Engineer: The target is 3-dehydroquinate dehydratase from Bacillota.

Target sequence: MKRVLVILGPNLNMVGVREKGVYGDETAESINLQILEHAQKLGYSCEIFQSNHEGDIIDKIHACRGNYDGVVLNAGALTHYSYALHDAIACVRIPFVETHMSNIHAREEFRHKSVIADVCAGQICGFGKFSYFLALDALKNLM

Starting antibody Fv: VH: QVQLVQSGAEVKKPGASVKVSCKASGYDFPAAFTHWVRQAPGQGLEWMGYIFPAMNLIKYNEKFKGKATMTSDTSASTAYMELSSLRSDDTAVYYCARLLEELRDLDYWGQGTTVTVSS VL: DIVMTQSPSTLSASVGDRVTITCKASQSIRYDLAWYQQKPGKAPKLLISDASYLQSGVPSRFSGSGSGTEFTLTISSLQPDDFATYFCQQQKSYPRTFGQGTKLEIK

Predicted starting complex, target first:
Amino acid sequence: MKRVLVILGPNLNMVGVREKGVYGDETAESINLQILEHAQKLGYSCEIFQSNHEGDIIDKIHACRGNYDGVVLNAGALTHYSYALHDAIACVRIPFVETHMSNIHAREEFRHKSVIADVCAGQICGFGKFSYFLALDALKNLM
Amino acid sequence: QVQLVQSGAEVKKPGASVKVSCKASGYDFPAAFTHWVRQAPGQGLEWMGYIFPAMNLIKYNEKFKGKATMTSDTSASTAYMELSSLRSDDTAVYYCARLLEELRDLDYWGQGTTVTVSS
Amino acid sequence: DIVMTQSPSTLSASVGDRVTITCKASQSIRYDLAWYQQKPGKAPKLLISDASYLQSGVPSRFSGSGSGTEFTLTISSLQPDDFATYFCQQQKSYPRTFGQGTKLEIK
Repeated sequence: MKRVLVILGPNLNMVGVREKGVYGDETAESINLQILEHAQKLGYSCEIFQSNHEGDIIDKIHACRGNYDGVVLNAGALTHYSYALHDAIACVRIPFVETHMSNIHAREEFRHKSVIADVCAGQICGFGKFSYFLALDALKNLM
Repeated sequence: QVQLVQSGAEVKKPGASVKVSCKASGYDFPAAFTHWVRQAPGQGLEWMGYIFPAMNLIKYNEKFKGKATMTSDTSASTAYMELSSLRSDDTAVYYCARLLEELRDLDYWGQGTTVTVSS
Repeated sequence: DIVMTQSPSTLSASVGDRVTITCKASQSIRYDLAWYQQKPGKAPKLLISDASYLQSGVPSRFSGSGSGTEFTLTISSLQPDDFATYFCQQQKSYPRTFGQGTKLEIK
């Protein structure tokens, strides 16, 4: 059984999903349950970790050695400026899939640059909560 | 609980300056945008700019360059906007509002700070 | 700058009426439009994002539609709590710009 970690960066515990024609928003907790459900269908053991603190995320990434087989990472704003996060990922020899709910390339100019993209196996963005599901699927061919 | 609490109303004379504060709670302030929007009496909403503390990014509407100065204090989770060389047409309500990284909308607003400039 | 033009400026209606407010952009903004409700003496409140998605806690009688340059906000059965001023805002480019507002008055 493959062990997968989903890492969520700052403020992502407050970000839900908006679906066209659906009354009311999905909460971050609801999205997390759907991520775990999708991982279970793929046959993964899956853990979700969220922190607002860069150091907590770095420590969690370092702890991946020997404990996880692949990582889905939505680093939030850290994506665009955290070279410390870049170096932490580079030190770990397991696949990371960089993940964003929004299409970062359709947003402000500074968001077009990911300082972690070159140490991740790939980038998936712009599909809402399905970005996480697609990232979990992508890991199947990488682990 | 997300809150944006602004400083109280100000009455100023022409030529003075004013600094409006916006204290945030319930989220990671430096990793979110704080936008400023003004509303002159009986008029619509006008976007003034934003600050993103984590990257020290500040963007002004060109209309307010030289008039407004946006700063923040991350240790106090507080955004500031200073208006200089006040004129009577600077009389307005000034709002701060939050924008999270993954969103495009101003989902939480401060209560507004009324600035009145009169002789 | 993208100019947002709302119509009508003022709308009078009775409880139970269906009302429609229009917002036109000077160039295509795709779906990057929000609607806000503002009551006297209060901050604006986000109602609708991405032209059509209701915020949590917004009654289902509110709906938004449109893309490109023309957008509508519809209240299917007007309630006393709905009289307020409504603003659209484009979120495609900077500077962010708002429509002039539509004041919805109850007869």

Analyst: Every structure and outcome here is computed rather than measured, with each effect judged by comparing predicted interfaces.

Engineer: Numbering sequentially along each chain, what does light-chain Y53P do?

Analyst: Y53, in CDR-L2, lies against target R18, E19 and K20. With proline, predicted binding is weaker, so the starting sequence remains the working design. The mutant cannot be placed reliably on the target, which leaves its contacts unknown. Proline restricts the backbone and may distort the loop.

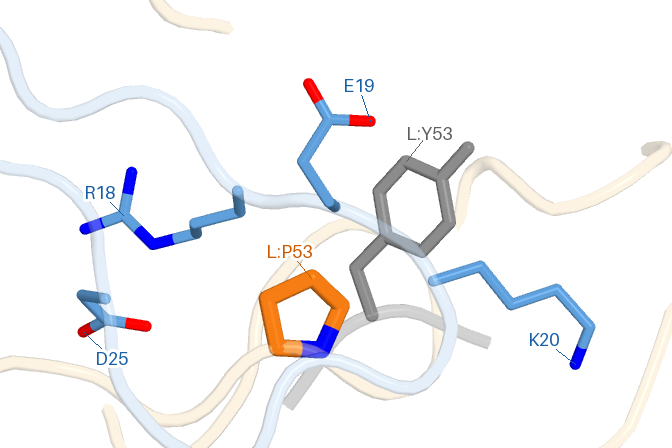
Light-chain Y53P near target R18, E19, K20 and D25, with the old side chain gray, the new one orange and target residues blue. Throughout, dashed lines are the polar contacts of just the one model drawn; the discussion ignores those that don't recur across predictions.

Engineer: What about its neighbor, light-chain S52T?

Analyst: This serine only grazes target K20. The mutant ranks about the same and is not kept. Threonine makes no consistent target contact. Light-chain S49 and Q55 lose their hydrogen bonds to target R18, and light-chain S60 leaves target Y23, which suggests those contacts count for little.

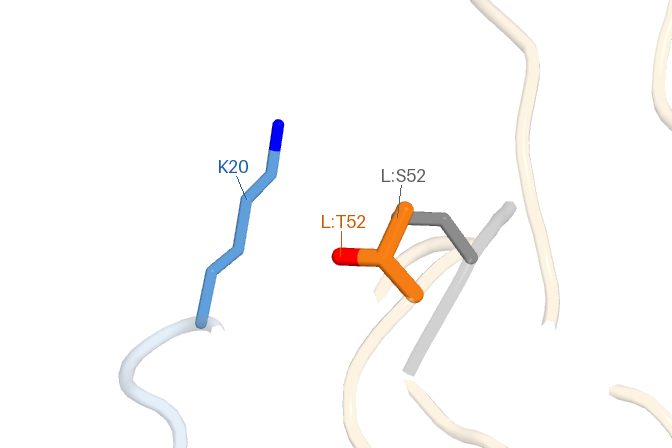
Light-chain S52T beside target K20.

Engineer: How does heavy-chain D28S fare?

Analyst: D28, in CDR-H1, makes a backbone hydrogen bond to target N11 and rests against target N52. Predicted affinity increases, and the swap enters the working design. Serine keeps both contacts. Heavy-chain Y27 now meets target M14, while some light-chain contacts with target R18 and Y23 drop away. Since the local contacts are unchanged, one plausible reading is that a small, neutral side chain sits here more easily than a carboxylate, which is costly to shield from water.

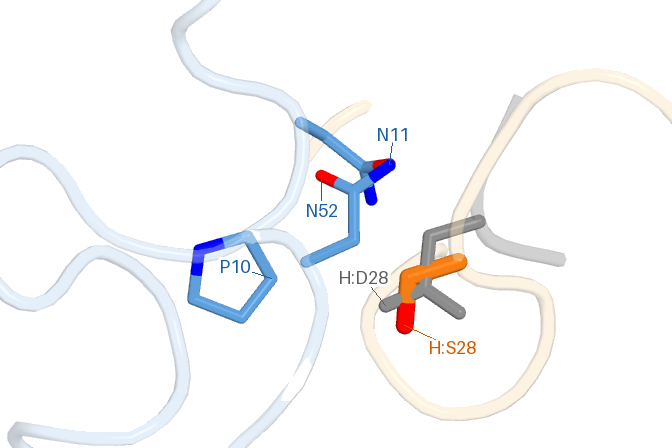
Heavy-chain D28S with target P10, N11 and N52.

Engineer: And light-chain S56R?

Analyst: S56, in CDR-L2, makes only glancing contact with target D25. Predicted binding is essentially unchanged, so serine stays. Arginine reaches target T27 but forms no salt bridge with D25, and the added contact appears to bring little.

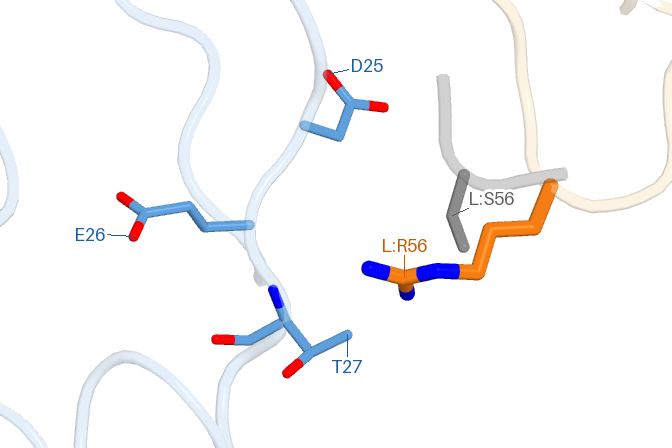
Light-chain S56R near target D25, E26 and T27.

Engineer: What happens with light-chain L54V?

Analyst: This CDR-L2 leucine just brushes target G24. The mutant ranks level with the working design and is set aside. Valine brushes the same glycine, so there is probably little packing to lose by shortening the side chain.

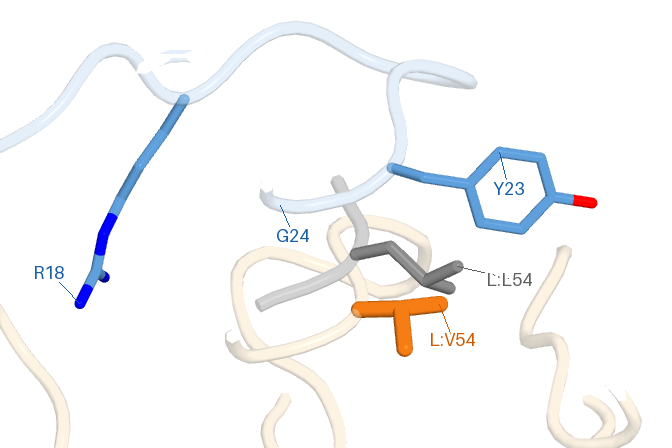
Light-chain L54V with target R18, Y23 and G24.

Engineer: What does light-chain Y53T do?

Analyst: In the current working design, the tyrosine contacts target R18 and K20. Predicted affinity holds about steady, and the swap is not carried forward. Threonine retains only the R18 contact. Elsewhere, heavy-chain E102 gains packing with target M101 and a hydrogen bond to its backbone, while heavy-chain E101 loses packing with target R111. The aromatic ring seems dispensable, which fits the idea that proline's trouble lies in the backbone.

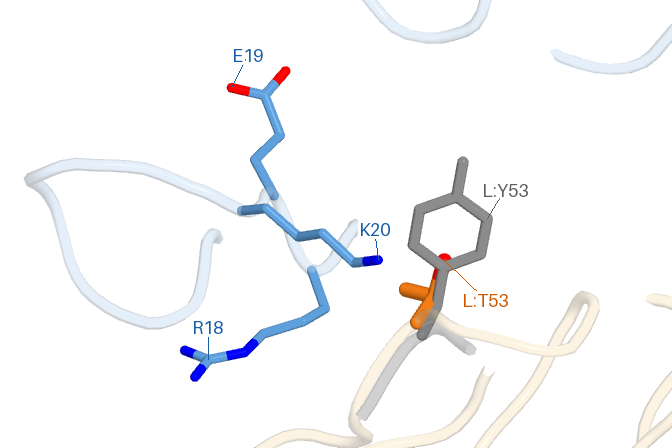
Light-chain Y53T beside target R18, E19 and K20.

Engineer: How about heavy-chain R98Y?

Analyst: R98 sits at the base of CDR-H3, in faint contact with target M14. The mutant is a poorer predicted binder, so arginine stays. Tyrosine only skims target N11 and M14. Heavy-chain F52 gains contact with target Y81, but heavy-chain Y27 comes off M14 and heavy-chain E101 loses its backbone hydrogen bond to target R111. The arginine may matter by supporting the surrounding loops.

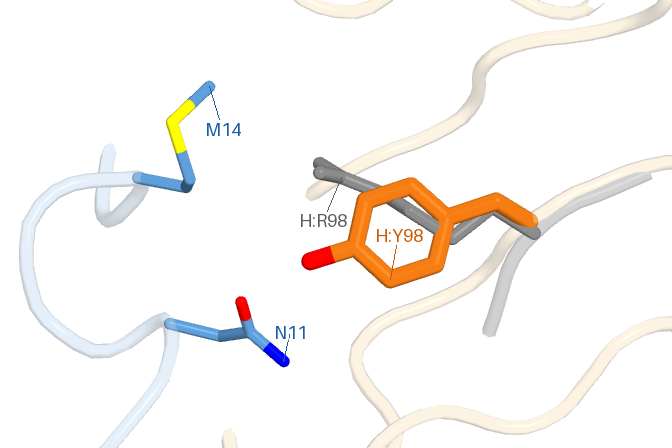
Heavy-chain R98Y with target N11 and M14.

Engineer: And one position along, heavy-chain L99E?

Analyst: This CDR-H3 leucine hardly reaches target R107. Predicted binding is stronger, and the working design becomes heavy-chain D28S/L99E. Glutamate forms a salt bridge with R107, which likely outweighs its closeness to the negative charge of target E108. Heavy-chain E102 also gains packing and a hydrogen bond at target M101, although it loses contact with target L12, and heavy-chain E101 loses packing with target R111. The same M101 contacts appear with light-chain Y53T without benefit, so the charge pairing is the likelier cause.

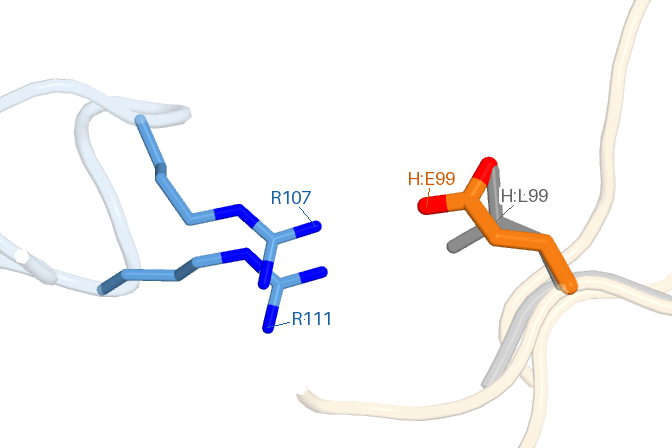
Heavy-chain L99E near target R107 and R111.

Engineer: What if that position takes threonine, heavy-chain E99T?

Analyst: The glutamate pairs with target R107 and lies near target E108. Predicted affinity decreases sharply, and E99 is retained. No dependable binding arrangement emerges, so there are no new contacts to describe. Threonine is short and neutral and cannot make the salt bridge, and its branching next to the backbone might also unsettle CDR-H3.

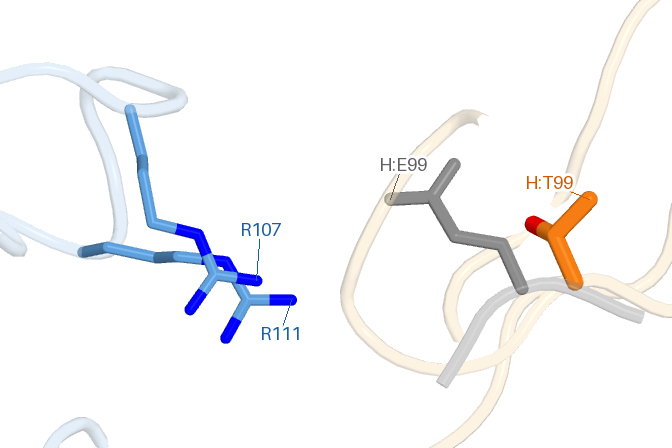
Heavy-chain E99T near target R107 and R111.

Engineer: How does heavy-chain F52Q compare?

Analyst: F52, in CDR-H2, nestles against target A77 and F110. The mutant ranks worse and is dropped. Glutamine keeps only a slight touch on A77 and none on F110, and light-chain Y53 loses contact with target R18. A flexible polar amide is probably a poor substitute for a ring against this nonpolar patch.

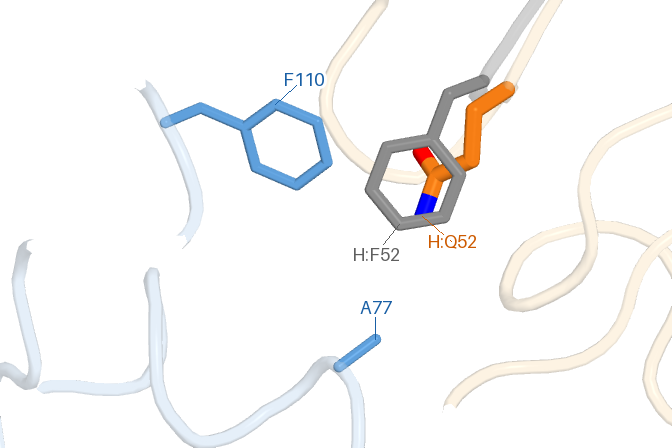
Heavy-chain F52Q with target A77 and F110.

Engineer: What about heavy-chain S28K?

Analyst: The serine hydrogen-bonds through its backbone to target N11 and touches target N52. With lysine, predicted binding is much weaker, so serine stays. Both contacts survive, and heavy-chain E102 even gains one with target H100, so the contacts do not explain the drop. Lysine's length or charge may be hard to accommodate here.

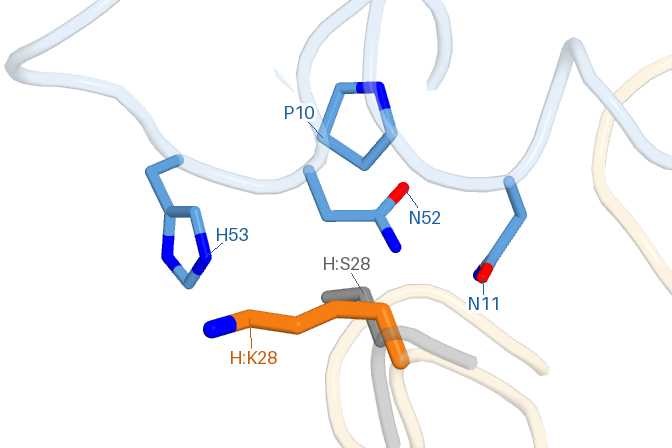
Heavy-chain S28K among target P10, N11, N52 and H53.

Engineer: And heavy-chain S28A?

Analyst: The starting point is again serine against target N11 and N52. This mutant is a comparable predicted binder, and the working design is unchanged. Alanine preserves both contacts, and light-chain S60 regains target Y23. The hydroxyl therefore looks unnecessary. With aspartate and lysine both ranking below serine, the position seems to prefer something small and uncharged.

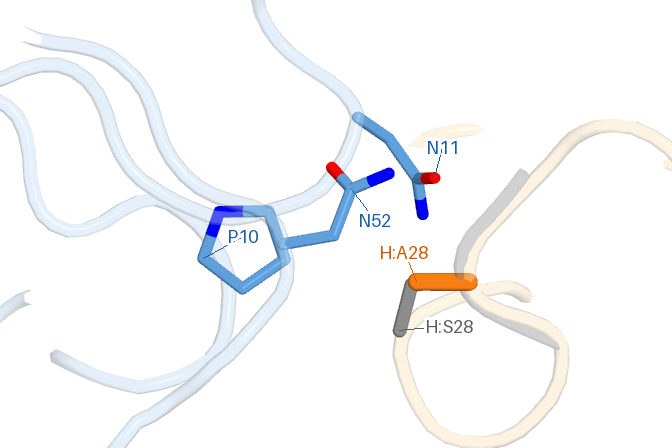
Heavy-chain S28A with target P10, N11 and N52.

Engineer: What does light-chain Y53T do now that heavy-chain E99 is present?

Analyst: Here the tyrosine spans target R18, E19 and K20. Predicted affinity again stays about the same, and tyrosine remains. Threonine touches only R18, while heavy-chain A31 gains a backbone hydrogen bond to target N11 and heavy-chain E102 meets target H100. Covering E19 and K20 apparently adds little.

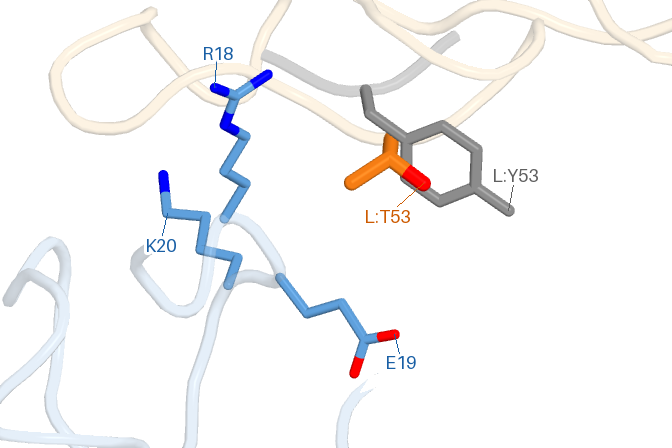
Light-chain Y53T with target R18, E19 and K20.

Engineer: And a larger ring, light-chain Y53W?

Analyst: It replaces the same tyrosine on target R18, E19 and K20. There is no clear change in predicted binding, so the swap is not adopted. Tryptophan covers R18 and E19, and heavy-chain E102 again picks up target H100. Tyrosine, threonine and tryptophan all reach R18 and rank alike, suggesting that size matters little here.

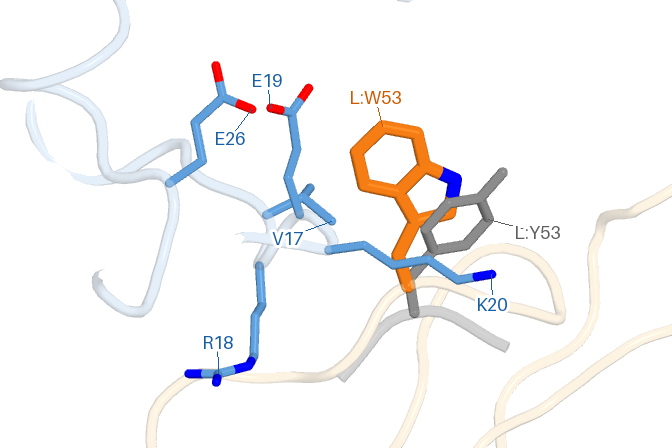
Light-chain Y53W near target V17, R18, E19, K20 and E26.

Engineer: How does heavy-chain F33L fare?

Analyst: F33, in CDR-H1, presses against target F110 and R111. The mutant is a far better predicted binder, and the swap joins the working design. Leucine only lightly touches target E108, F110 and R111. Heavy-chain E102 gains target H100, as it does in several mutants that bring no improvement, and heavy-chain M55 loses F110. These contacts do not account for so large a gain. Possibly the ring crowds this spot, and leucine lets nearby residues settle around R111.

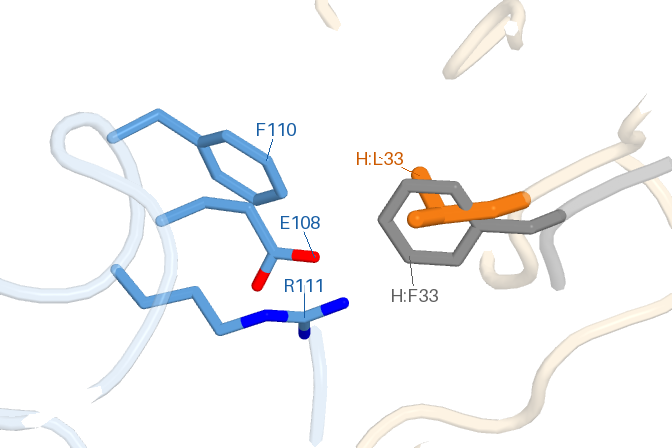
Heavy-chain F33L beside target E108, F110 and R111.

Engineer: Which design ranks best overall?

Analyst: Heavy-chain D28S/F33L/L99E with the light chain unchanged. It ranks far better than the start, and its interface is predicted with confidence.

Its sequence: VH: QVQLVQSGAEVKKPGASVKVSCKASGYSFPAALTHWVRQAPGQGLEWMGYIFPAMNLIKYNEKFKGKATMTSDTSASTAYMELSSLRSDDTAVYYCARELEELRDLDYWGQGTTVTVSS VL: DIVMTQSPSTLSASVGDRVTITCKASQSIRYDLAWYQQKPGKAPKLLISDASYLQSGVPSRFSGSGSGTEFTLTISSLQPDDFATYFCQQQKSYPRTFGQGTKLEIK

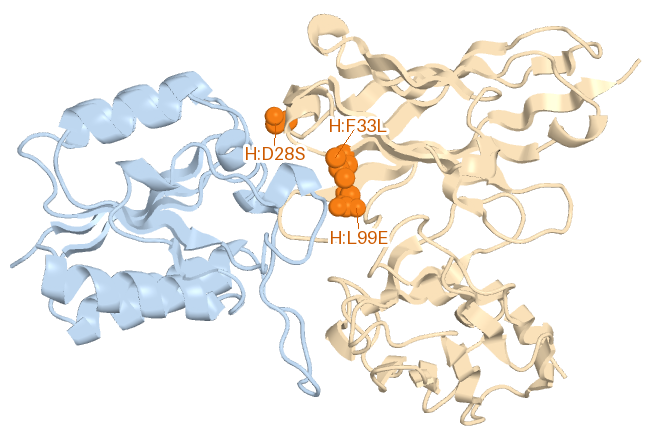
The whole final complex, with the target pale blue, the binder pale orange and the heavy-chain D28S/F33L/L99E side chains as orange spheres.

Engineer: What does this target want from a binder?

Analyst: The predictions favor an acidic CDR-H3 facing the target's arginines. In the best design, heavy-chain E99 forms salt bridges with target R107 and R111. Heavy-chain E101 pairs with R111 and hydrogen-bonds to target H80, heavy-chain E102 hydrogen-bonds to target N74, M101 and S102, and heavy-chain D105 pairs with target R18. Light-chain Y94 and R96 engage target E108. Of these binder positions, only 99 is tested by swaps, so the case for the others rests on modelled contacts.

Around that core, the predictions favor a small neutral residue at heavy-chain 28, leucine over phenylalanine at heavy-chain 33, phenylalanine at heavy-chain 52 against target A77 and F110, and arginine over tyrosine at heavy-chain 98. CDR-L2 tolerates several swaps without gaining from them. For predicted affinity, the things to avoid are charge at heavy-chain 28, especially lysine, loss of the glutamate at heavy-chain 99, a polar replacement like glutamine at heavy-chain 52, and proline at light-chain 53.